The target was a DUF1876 domain-containing protein from Acidobacteriota, or possibly one domain of it: MQTQLKKQFAPIANDEKRIDVSIENGQAVIKMATWTDGLGWNTQKTIALEAELVEDLHRALASARVRLRSAEIGEAVDGSARILGFPSSS

The starting binder was an antibody Fv: VH: QVQLQQWGAGLLKPSETLSLTCGVYGESLSRSFWSWVRQPPGKRLEWIGEINHRGSTNYHPSLKSRVTISLDMSKNQFSLNLTSVTAADTAVYFCARFSPSNLKGLDPWGQGTLVTVSS VL: DIQMTQSPSFVSASVGDRVTITCRASQGITMYLAWYQQKPGKAPKLVIYAASSLASGVPSRFSGSGSGTEFTLTISSLQPEDFATYYCQHFYQRPSFGQGTKLEIK

In silico complex, binder last:
Amino acid sequence: MQTQLKKQFAPIANDEKRIDVSIENGQAVIKMATWTDGLGWNTQKTIALEAELVEDLHRALASARVRLRSAEIGEAVDGSARILGFPSSS
Amino acid sequence: QVQLQQWGAGLLKPSETLSLTCGVYGESLSRSFWSWVRQPPGKRLEWIGEINHRGSTNYHPSLKSRVTISLDMSKNQFSLNLTSVTAADTAVYFCARFSPSNLKGLDPWGQGTLVTVSS
Amino acid sequence: DIQMTQSPSFVSASVGDRVTITCRASQGITMYLAWYQQKPGKAPKLVIYAASSLASGVPSRFSGSGSGTEFTLTISSLQPEDFATYYCQHFYQRPSFGQGTKLEIK
């Protein structure tokens, strides 16, 4: 039996966006939906990524997460006192 | 614990406006989406519509011209108005919560209100 | 809009039986499907959400499976309190319900 790599991961959602991730035909398929007046949830984008691109995207998202947390820390501290911001690498 | 309690007139004549209110206890209206569902006697559940936490709505196409769902943030209540009723609108009407960030379907539900339309 | 079709419409079963109810969507809804239990004169009660996740307070004899267009609700060993009407409902787009499956005691 040939590889049947097919997987649907648990949805990622908040009040405004849904992200569905699945594995189909050897690719990661990512769907994003938003809630639209008169229609409700409606898929806006679908992308399919080979494993190599998934690895690179994972690294970019990990870097983005760090930088987004640093901006949050800087914003919170600036609200109470002046402190030097964190420099970004890359 | 979130609880929903609903009220409104249960006996209407044709052409009148159905008006139901759902009170929400234990959660602010701004934390979830809010729905109305009805069930004609002996028939399936029928989704009527929903209102999101920002006041935007989505209605069943067959009812869209007659239905309005509204929020009252000051009373923590939401409502259903259905205009120009006929006998086909006779049903038990339910309010329900949908929590979009948890993807948990409709939970909890109000107790239901039988609305009868007769001449 | 997405149509939900349940089968069977009616099940006659005994306490202790294993029962499976099927729900088919007219197009893909990924995992955005819920199952509800409704007893006469009562509001529906959430049993399964996200196709396979058990709702709070629901006995473990209930399970759900499926994704895409084909979904099942299974009760592994029926208890007297499980005789009710069961509905599937999607919330992928504008929500809609299946026609229901009435589960009666044989």

All structures and effects on binding described here were predicted, and none was measured. Binder residues carry H: or L: for the heavy or light chain, and target residues have no prefix. Numbering runs sequentially along each chain.

The site combined strands and loops. The heavy chain met Trp35, the neighbouring Asp37 to Gly40 segment, and the loop from Pro11 to Glu16. The light chain lay against Gln8 and Pro11 and hydrogen-bonded to Arg18, Asp20 and Thr43. Each variant was built on the incumbent, the best design so far, and compared with it.

## Variant 1: H:S56G and H:F98Y

H:Ser56 in CDR-H2 rested against Trp35 and Asp37, while H:Phe98 in CDR-H3 only grazed Arg18 and Trp41. The modelled interaction got stronger, and this variant became the incumbent.

H:Tyr98 hydrogen-bonded to Arg18 and Trp41, whereas H:Gly56 kept little contact. The added hydroxyl probably reached polar groups that phenylalanine could not engage, although the mutations were not tested separately.

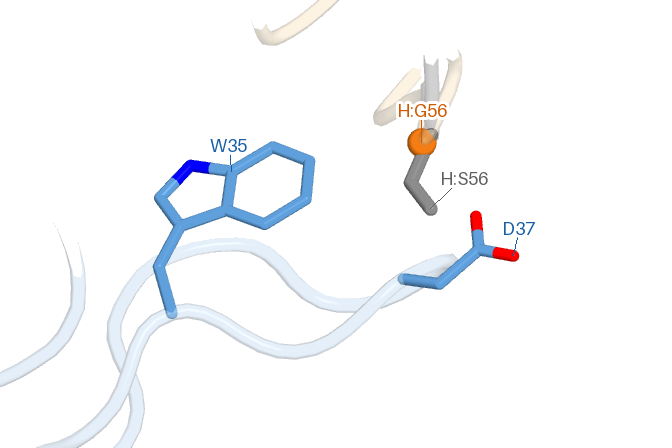
H:S56G beside Trp35 and Asp37, with the old side chain in gray, the new residue in orange and target residues in blue. Each close-up shows one of several predicted models, with close polar atoms joined by dashes; the discussion ignores those that don't recur across predictions.

## Variant 2: H:R54N

H:Arg54 in CDR-H2 formed a salt bridge with Glu16. Asparagine left the modelled interaction about the same and was not kept. It made no steady target contact, which suggested that the bridge was worth little, as is common when water competes for the charges.

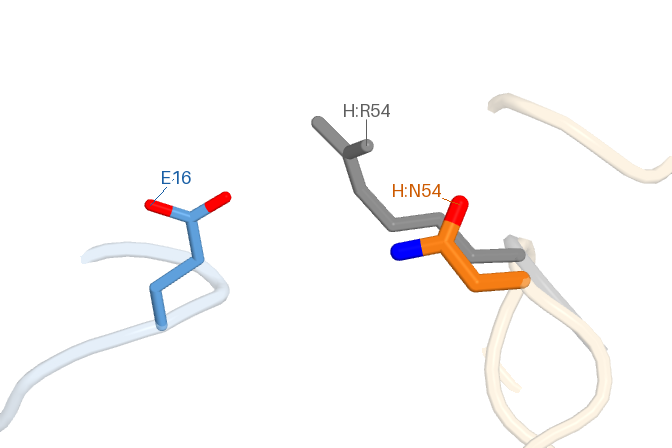
H:R54N shown with Glu16.

## Variant 3: H:T57V, H:N58V and H:S101Y

In CDR-H2, the backbone of H:Thr57 hydrogen-bonded to Asp37 and Gly38, and H:Asn58 lay against Trp35, Leu39 and Gly40. H:Ser101 in CDR-H3 touched Asn14. Together, the mutations weakened the modelled interaction, so the incumbent stayed.

These contacts all survived and H:Val58 added Gly38, but H:Tyr98 lost its bond to Trp41. That loss, or the poorer solvation of valines in a polar setting, may have contributed.

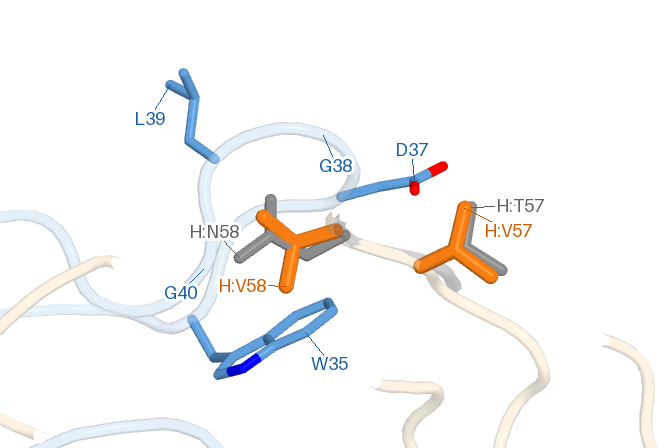
H:T57V and H:N58V beside Trp35 and the Asp37 to Gly40 segment.

## Variant 4: H:F33W and L:Y92R

H:Phe33 in CDR-H1 contacted Asp15 and Trp35, and L:Tyr92 in CDR-L3 bonded through its backbone to Arg18. The modelled interaction became much weaker, and the pair was dropped.

L:Arg92 formed a salt bridge with Asp20 but lost the Arg18 bond. H:Trp33 touched Trp35 and Trp41, while H:Asn52 came away from Trp35. Crowding by the larger ring or a new positive charge near Arg18 could have been responsible.

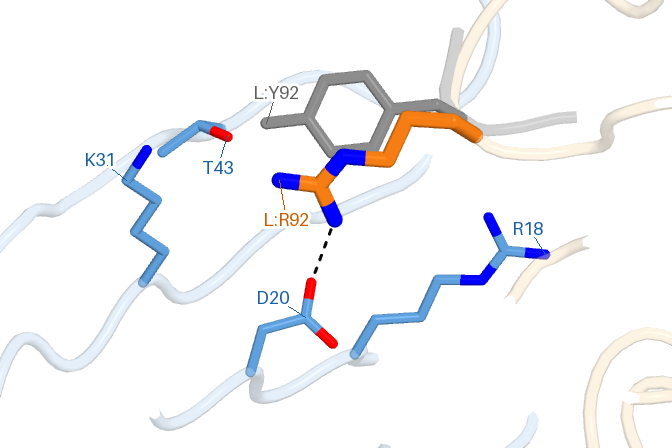
L:Y92R among Arg18, Asp20, Lys31 and Thr43.

## Variant 5: L:Y32W

L:Tyr32 in CDR-L1 sat against Pro11, Arg18 and Asp20, hydrogen-bonding to the aspartate. With tryptophan, the modelled interaction was essentially unchanged, and the incumbent stood.

The indole kept the Asp20 bond and reached Ala13, and L:Thr30 also bonded to Asp20. Those gains may have been offset as H:Phe33 left Asp15 and H:Tyr98 lost its bond to Trp41.

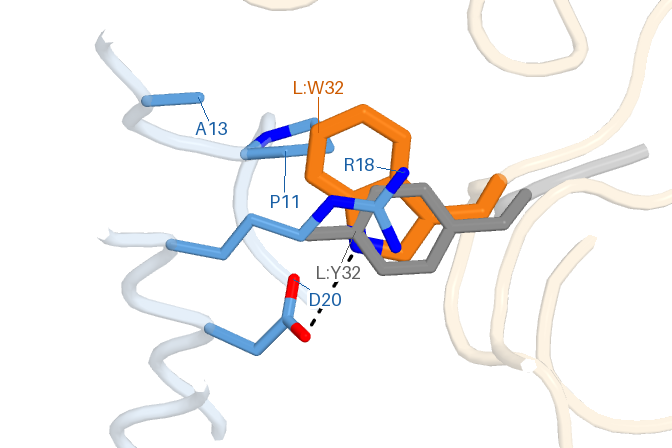
L:Y32W with Pro11, Ala13, Arg18 and Asp20.

## Variant 6: H:S101P and L:S53N

H:Ser101 touched Asn14, whereas L:Ser53 in CDR-L2 had no lasting target contact. The modelled interaction held level, so neither mutation was adopted. H:Pro101 touched Asp15 as well as Asn14, apparently to little effect, and L:Asn53 remained unengaged.

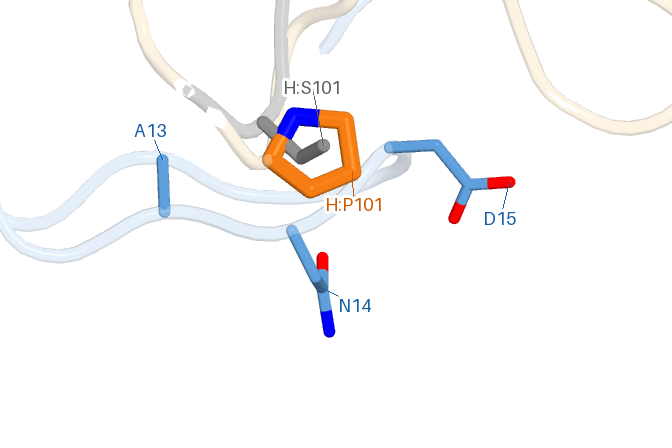
H:S101P beside Ala13, Asn14 and Asp15.

## Variant 7: H:S101P, L:Y32W and L:F91Y

H:Ser101 met Asn14, L:Tyr32 met Pro11, Arg18 and Asp20, and L:Phe91 in CDR-L3 made a backbone hydrogen bond to Arg18. This combination strengthened the modelled interaction and became the incumbent.

L:Trp32 added Ala13 to the old contacts, L:Thr30 bonded to Asp20, and H:Phe33 reached Trp41. L:Tyr91 kept the backbone bond, H:Pro101 only brushed the target, and H:Tyr98 lost its hydrogen bonds. Since the first two mutations had appeared in neutral variants, either L:Tyr91 or cooperation among the three probably made the difference.

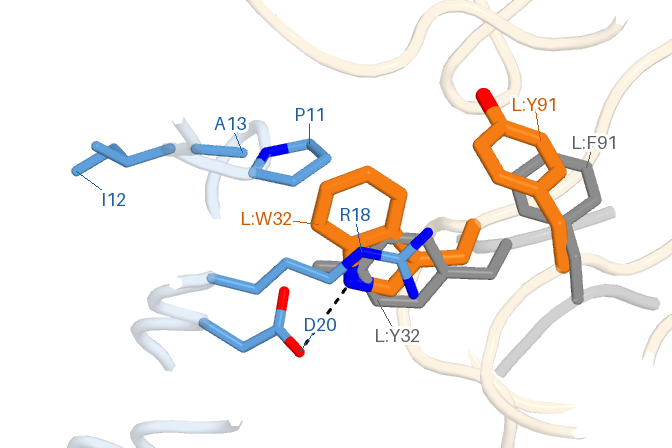
L:Y32W and L:F91Y with Pro11 to Ala13, Arg18 and Asp20.

## Variant 8: H:F33Y, L:T30K and L:Y92G

H:Phe33 lay against Trp35 and Trp41, L:Thr30 in CDR-L1 touched Gln8 and bonded to Asp20, and the L:Tyr92 backbone held Arg18. The modelled interaction got far weaker, and the variant was discarded.

The antibody could not be placed reliably, so its new contacts were unknown. Glycine may have loosened CDR-L3, or lysine may have disrupted the bonding around Asp20, but both ideas were conjecture.

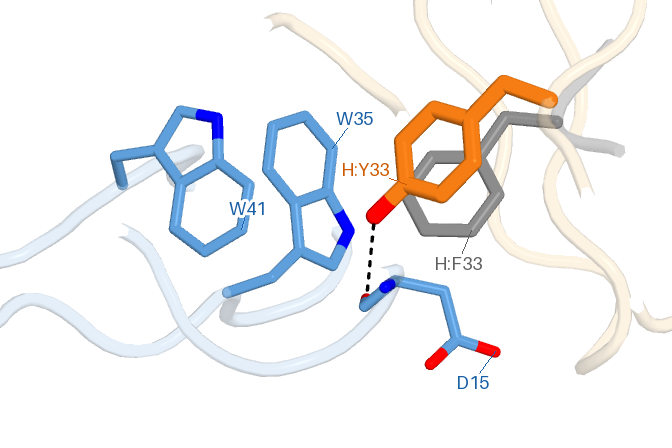
H:F33Y with Asp15, Trp35 and Trp41.

## Variant 9: H:N102S

H:Asn102 in CDR-H3 made only glancing contact with Ala13. Shortening it to serine made the modelled interaction stronger, and the mutation was carried forward.

H:Ser102 had no steady target contact itself. However, H:Tyr98 regained its bonds to Arg18 and Trp41 and H:Pro100 met Asp15, while H:Phe33 left Trp41 and L:Trp32 left Ala13. The benefit was probably indirect, with a smaller residue letting the loop settle better.

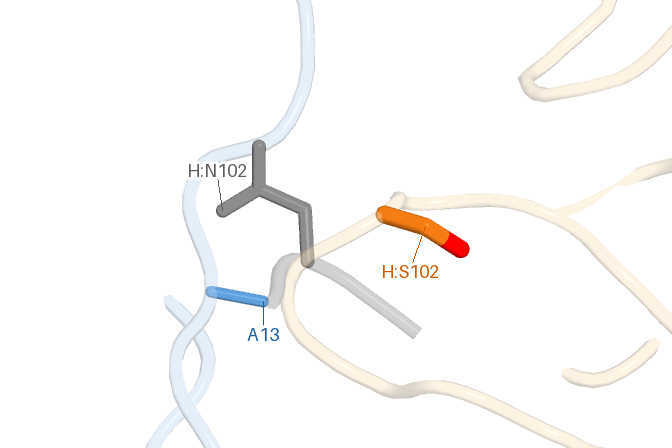
H:N102S near Ala13.

## Variant 10: L:W32Y

L:Trp32 covered Pro11, Arg18 and Asp20 and hydrogen-bonded to Asp20. Restoring tyrosine weakened the modelled interaction, so tryptophan stayed.

Tyrosine kept the same partners, but L:Thr30 lost its bond to Asp20, H:Asn58 its bond to the Leu39 backbone, and H:Leu103 its contact with Ala13. The larger ring seemed to support surrounding contacts. Given the neutral result of variant 5, its value probably depended on the mutations adopted since.

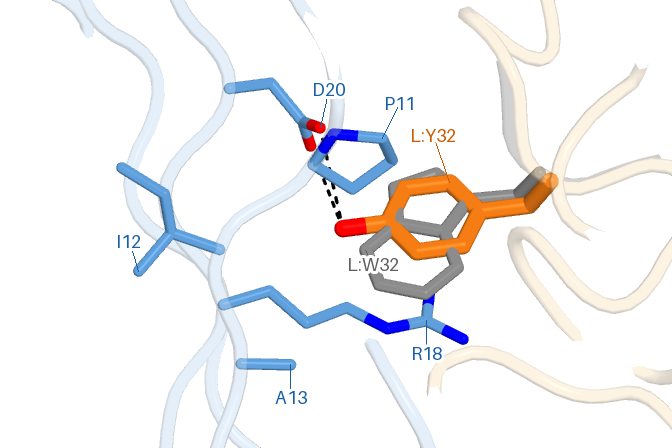
L:W32Y beside Pro11 to Ala13, Arg18 and Asp20.

## Variant 11: L:M31N and L:W32Y

In CDR-L1, L:Met31 rested on Gln8 and Pro11, next to L:Trp32 on Pro11, Arg18 and Asp20. A much weaker modelled interaction followed, and neither mutation was kept.

L:Asn31 touched only Gln8. Although L:Tyr32 gained a bond to Arg18 and CDR-H2 gained polar contacts with Asp15, CDR-H3 lost contacts with Asp15, Arg18 and Trp41. The drop exceeded that from L:W32Y alone, suggesting that methionine's nonpolar contact with Pro11 mattered.

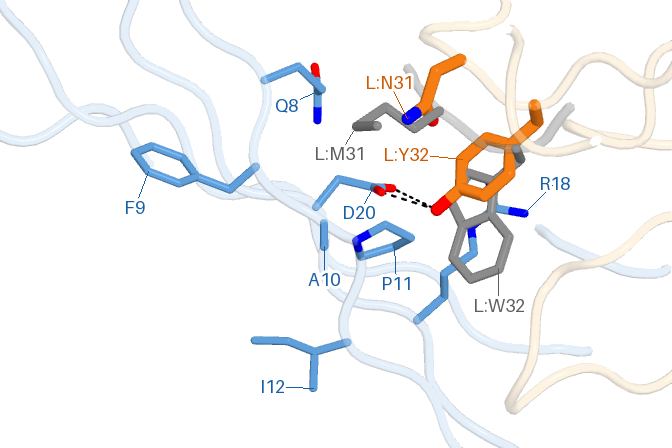
L:M31N and L:W32Y with Gln8 to Ile12, Arg18 and Asp20.

## Variant 12: H:F98 reversion (H:Y98F), H:P100A and L:Y91R

H:Tyr98 bonded to Arg18 and Trp41, nearby H:Pro100 lay against Asp15 and Trp41, and the L:Tyr91 backbone bonded to Arg18. The modelled interaction weakened sharply, leaving the incumbent in place.

H:Phe98 had no steady contact, H:Ala100 kept only Asp15, and L:Arg91 retained the backbone bond. Losing the hydroxyl, removing the proline ring and adding charge near Arg18 could each have contributed.

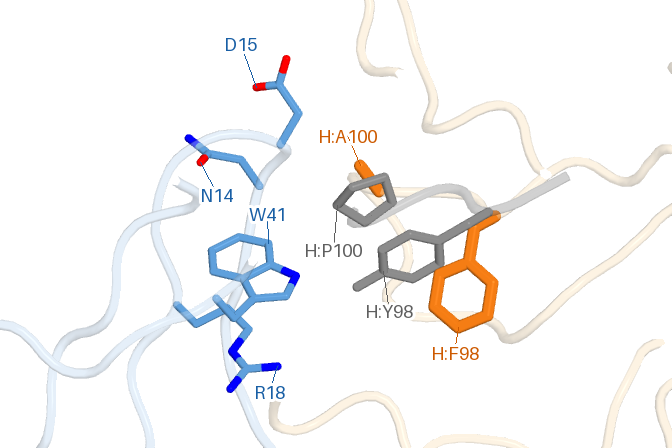
H:Y98F and H:P100A among Asn14, Asp15, Arg18 and Trp41.

## Variant 13: L:Y91R

Here L:Tyr91, with its backbone bond to Arg18, was changed alone. The modelled interaction got weaker, and arginine was rejected.

The bond persisted, but the new positive charge sat close to Arg18, making repulsion a likely cost. CDR-H2 also lost hydrogen bonds to Trp35, Asp37 and Leu39. The larger drop in variant 12 implied that its heavy-chain pair had done additional harm.

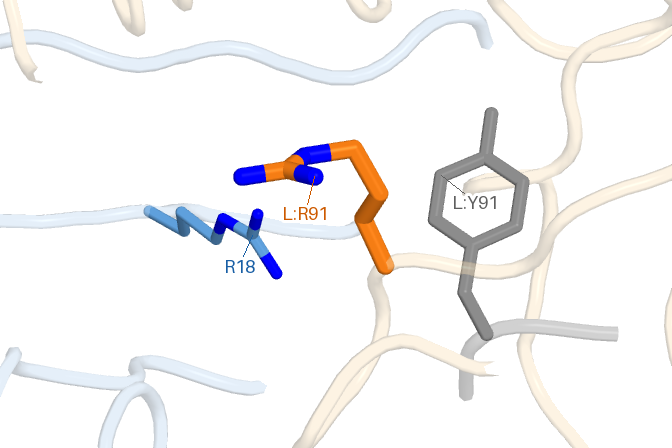
L:Y91R beside Arg18.

## Variant 14: H:N58I and H:P101R

H:Asn58 contacted Trp35, Leu39 and Gly40 and bonded to the Leu39 backbone, while H:Pro101 touched Asn14 and Asp15. There was no appreciable change in the modelled interaction, and the incumbent remained.

H:Ile58 lost the hydrogen bond but added Gly38, and H:Arg101 kept only Asn14. Extra nonpolar contact may have balanced these losses and others along CDR-H2.

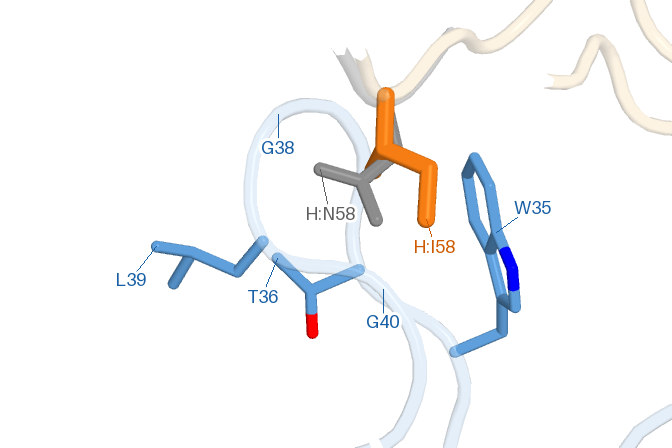
H:N58I with Trp35, Thr36, Gly38, Leu39 and Gly40.

## Variant 15: H:F33Y

H:Phe33 lay against Trp35. Adding a hydroxyl left the modelled interaction much as it was, so the mutation was not retained.

H:Tyr33 bonded to the Asp15 backbone and touched Trp35 and Trp41. Meanwhile, H:Tyr98 exchanged its Trp41 bond for simple packing, H:His53 left Asp15, and H:Leu103 left Ala13. Gains and losses apparently cancelled. This tolerance pointed toward the light-chain mutations as the problem in variant 8, though the incumbent had since changed.

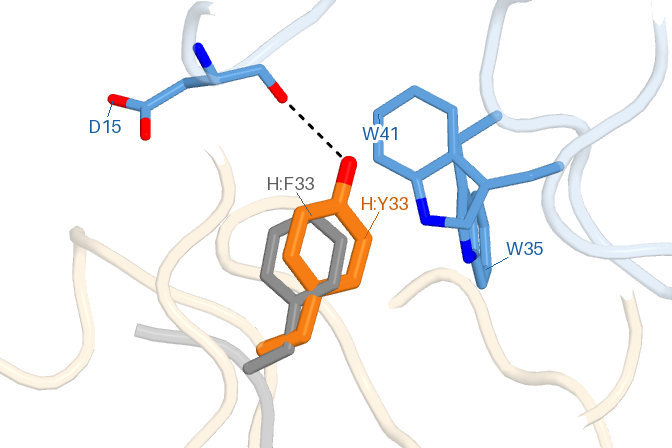
H:F33Y beside Asp15, Trp35 and Trp41.

## Variant 16: L:Y91W

L:Tyr91, bonded through its backbone to Arg18, was given a larger ring. The modelled interaction came out weaker, and tyrosine stayed.

L:Trp91 kept that bond, but H:Asn58 lost its bond to Leu39 and H:Tyr98 its bond to Trp41. The local contacts did not explain the result, though the extra bulk may have shifted the heavy chain.

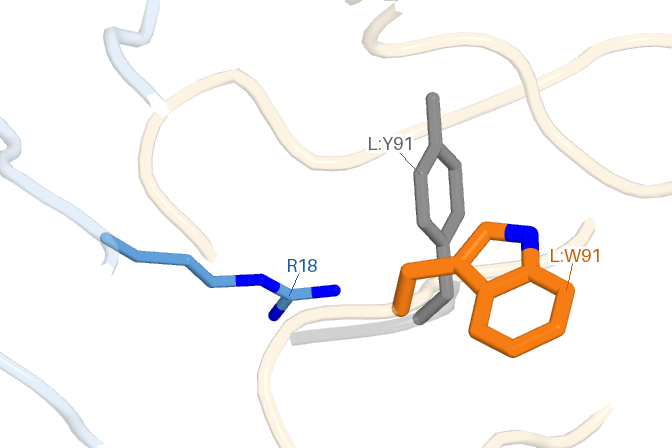
L:Y91W next to Arg18.

## The final design and what the target wants

The best design overall was variant 9: VH: QVQLQQWGAGLLKPSETLSLTCGVYGESLSRSFWSWVRQPPGKRLEWIGEINHRGGTNYHPSLKSRVTISLDMSKNQFSLNLTSVTAADTAVYFCARYSPPSLKGLDPWGQGTLVTVSS VL: DIQMTQSPSFVSASVGDRVTITCRASQGITMWLAWYQQKPGKAPKLVIYAASSLASGVPSRFSGSGSGTEFTLTISSLQPEDFATYYCQHYYQRPSFGQGTKLEIK

It carried H:S56G, H:F98Y, H:S101P, H:N102S, L:Y32W and L:F91Y. Its modelled interaction was much stronger than that of the starting antibody, and its interface was predicted with confidence.

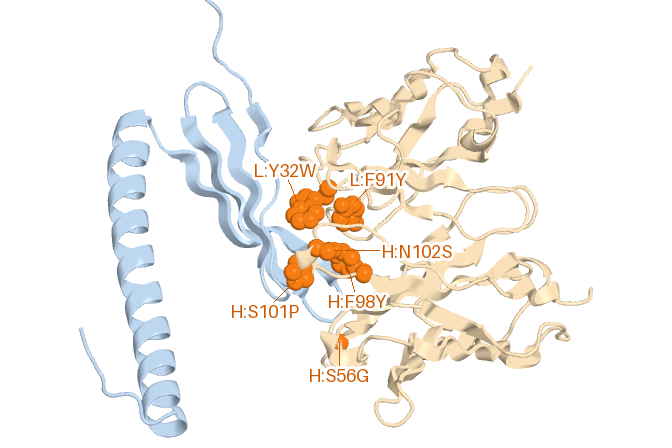
The final complex, with the target in pale blue, the binder in pale orange and side chains that differ from the start as orange spheres.

On the light chain, the predictions favored broad contact with Pro11 and hydrogen bonds to Arg18 and Asp20. That meant a hydroxyl at L:Thr30, a nonpolar side chain at L:Met31 and, in the final setting, an indole at L:Trp32. L:Tyr91 and L:Tyr92 held Arg18 through their backbones, and the latter also bonded to Thr43.

On the heavy chain, they favored H:Tyr98 reaching Arg18 and Trp41, H:Pro100 beside it and a small residue at H:102, though only the last was tested alone. Phenylalanine or tyrosine at H:33 suited Trp35. CDR-H2 lined Trp35 and the Asp37 to Gly40 segment, while H:54, H:58 and H:101 tolerated some substitutions.

The predictions argued against arginine or tryptophan at L:91, and against combinations that removed L:Tyr92 or L:Met31. A new salt bridge or hydrogen bond did not ensure a predicted gain, so each mutation was best judged by its effect on the whole interface.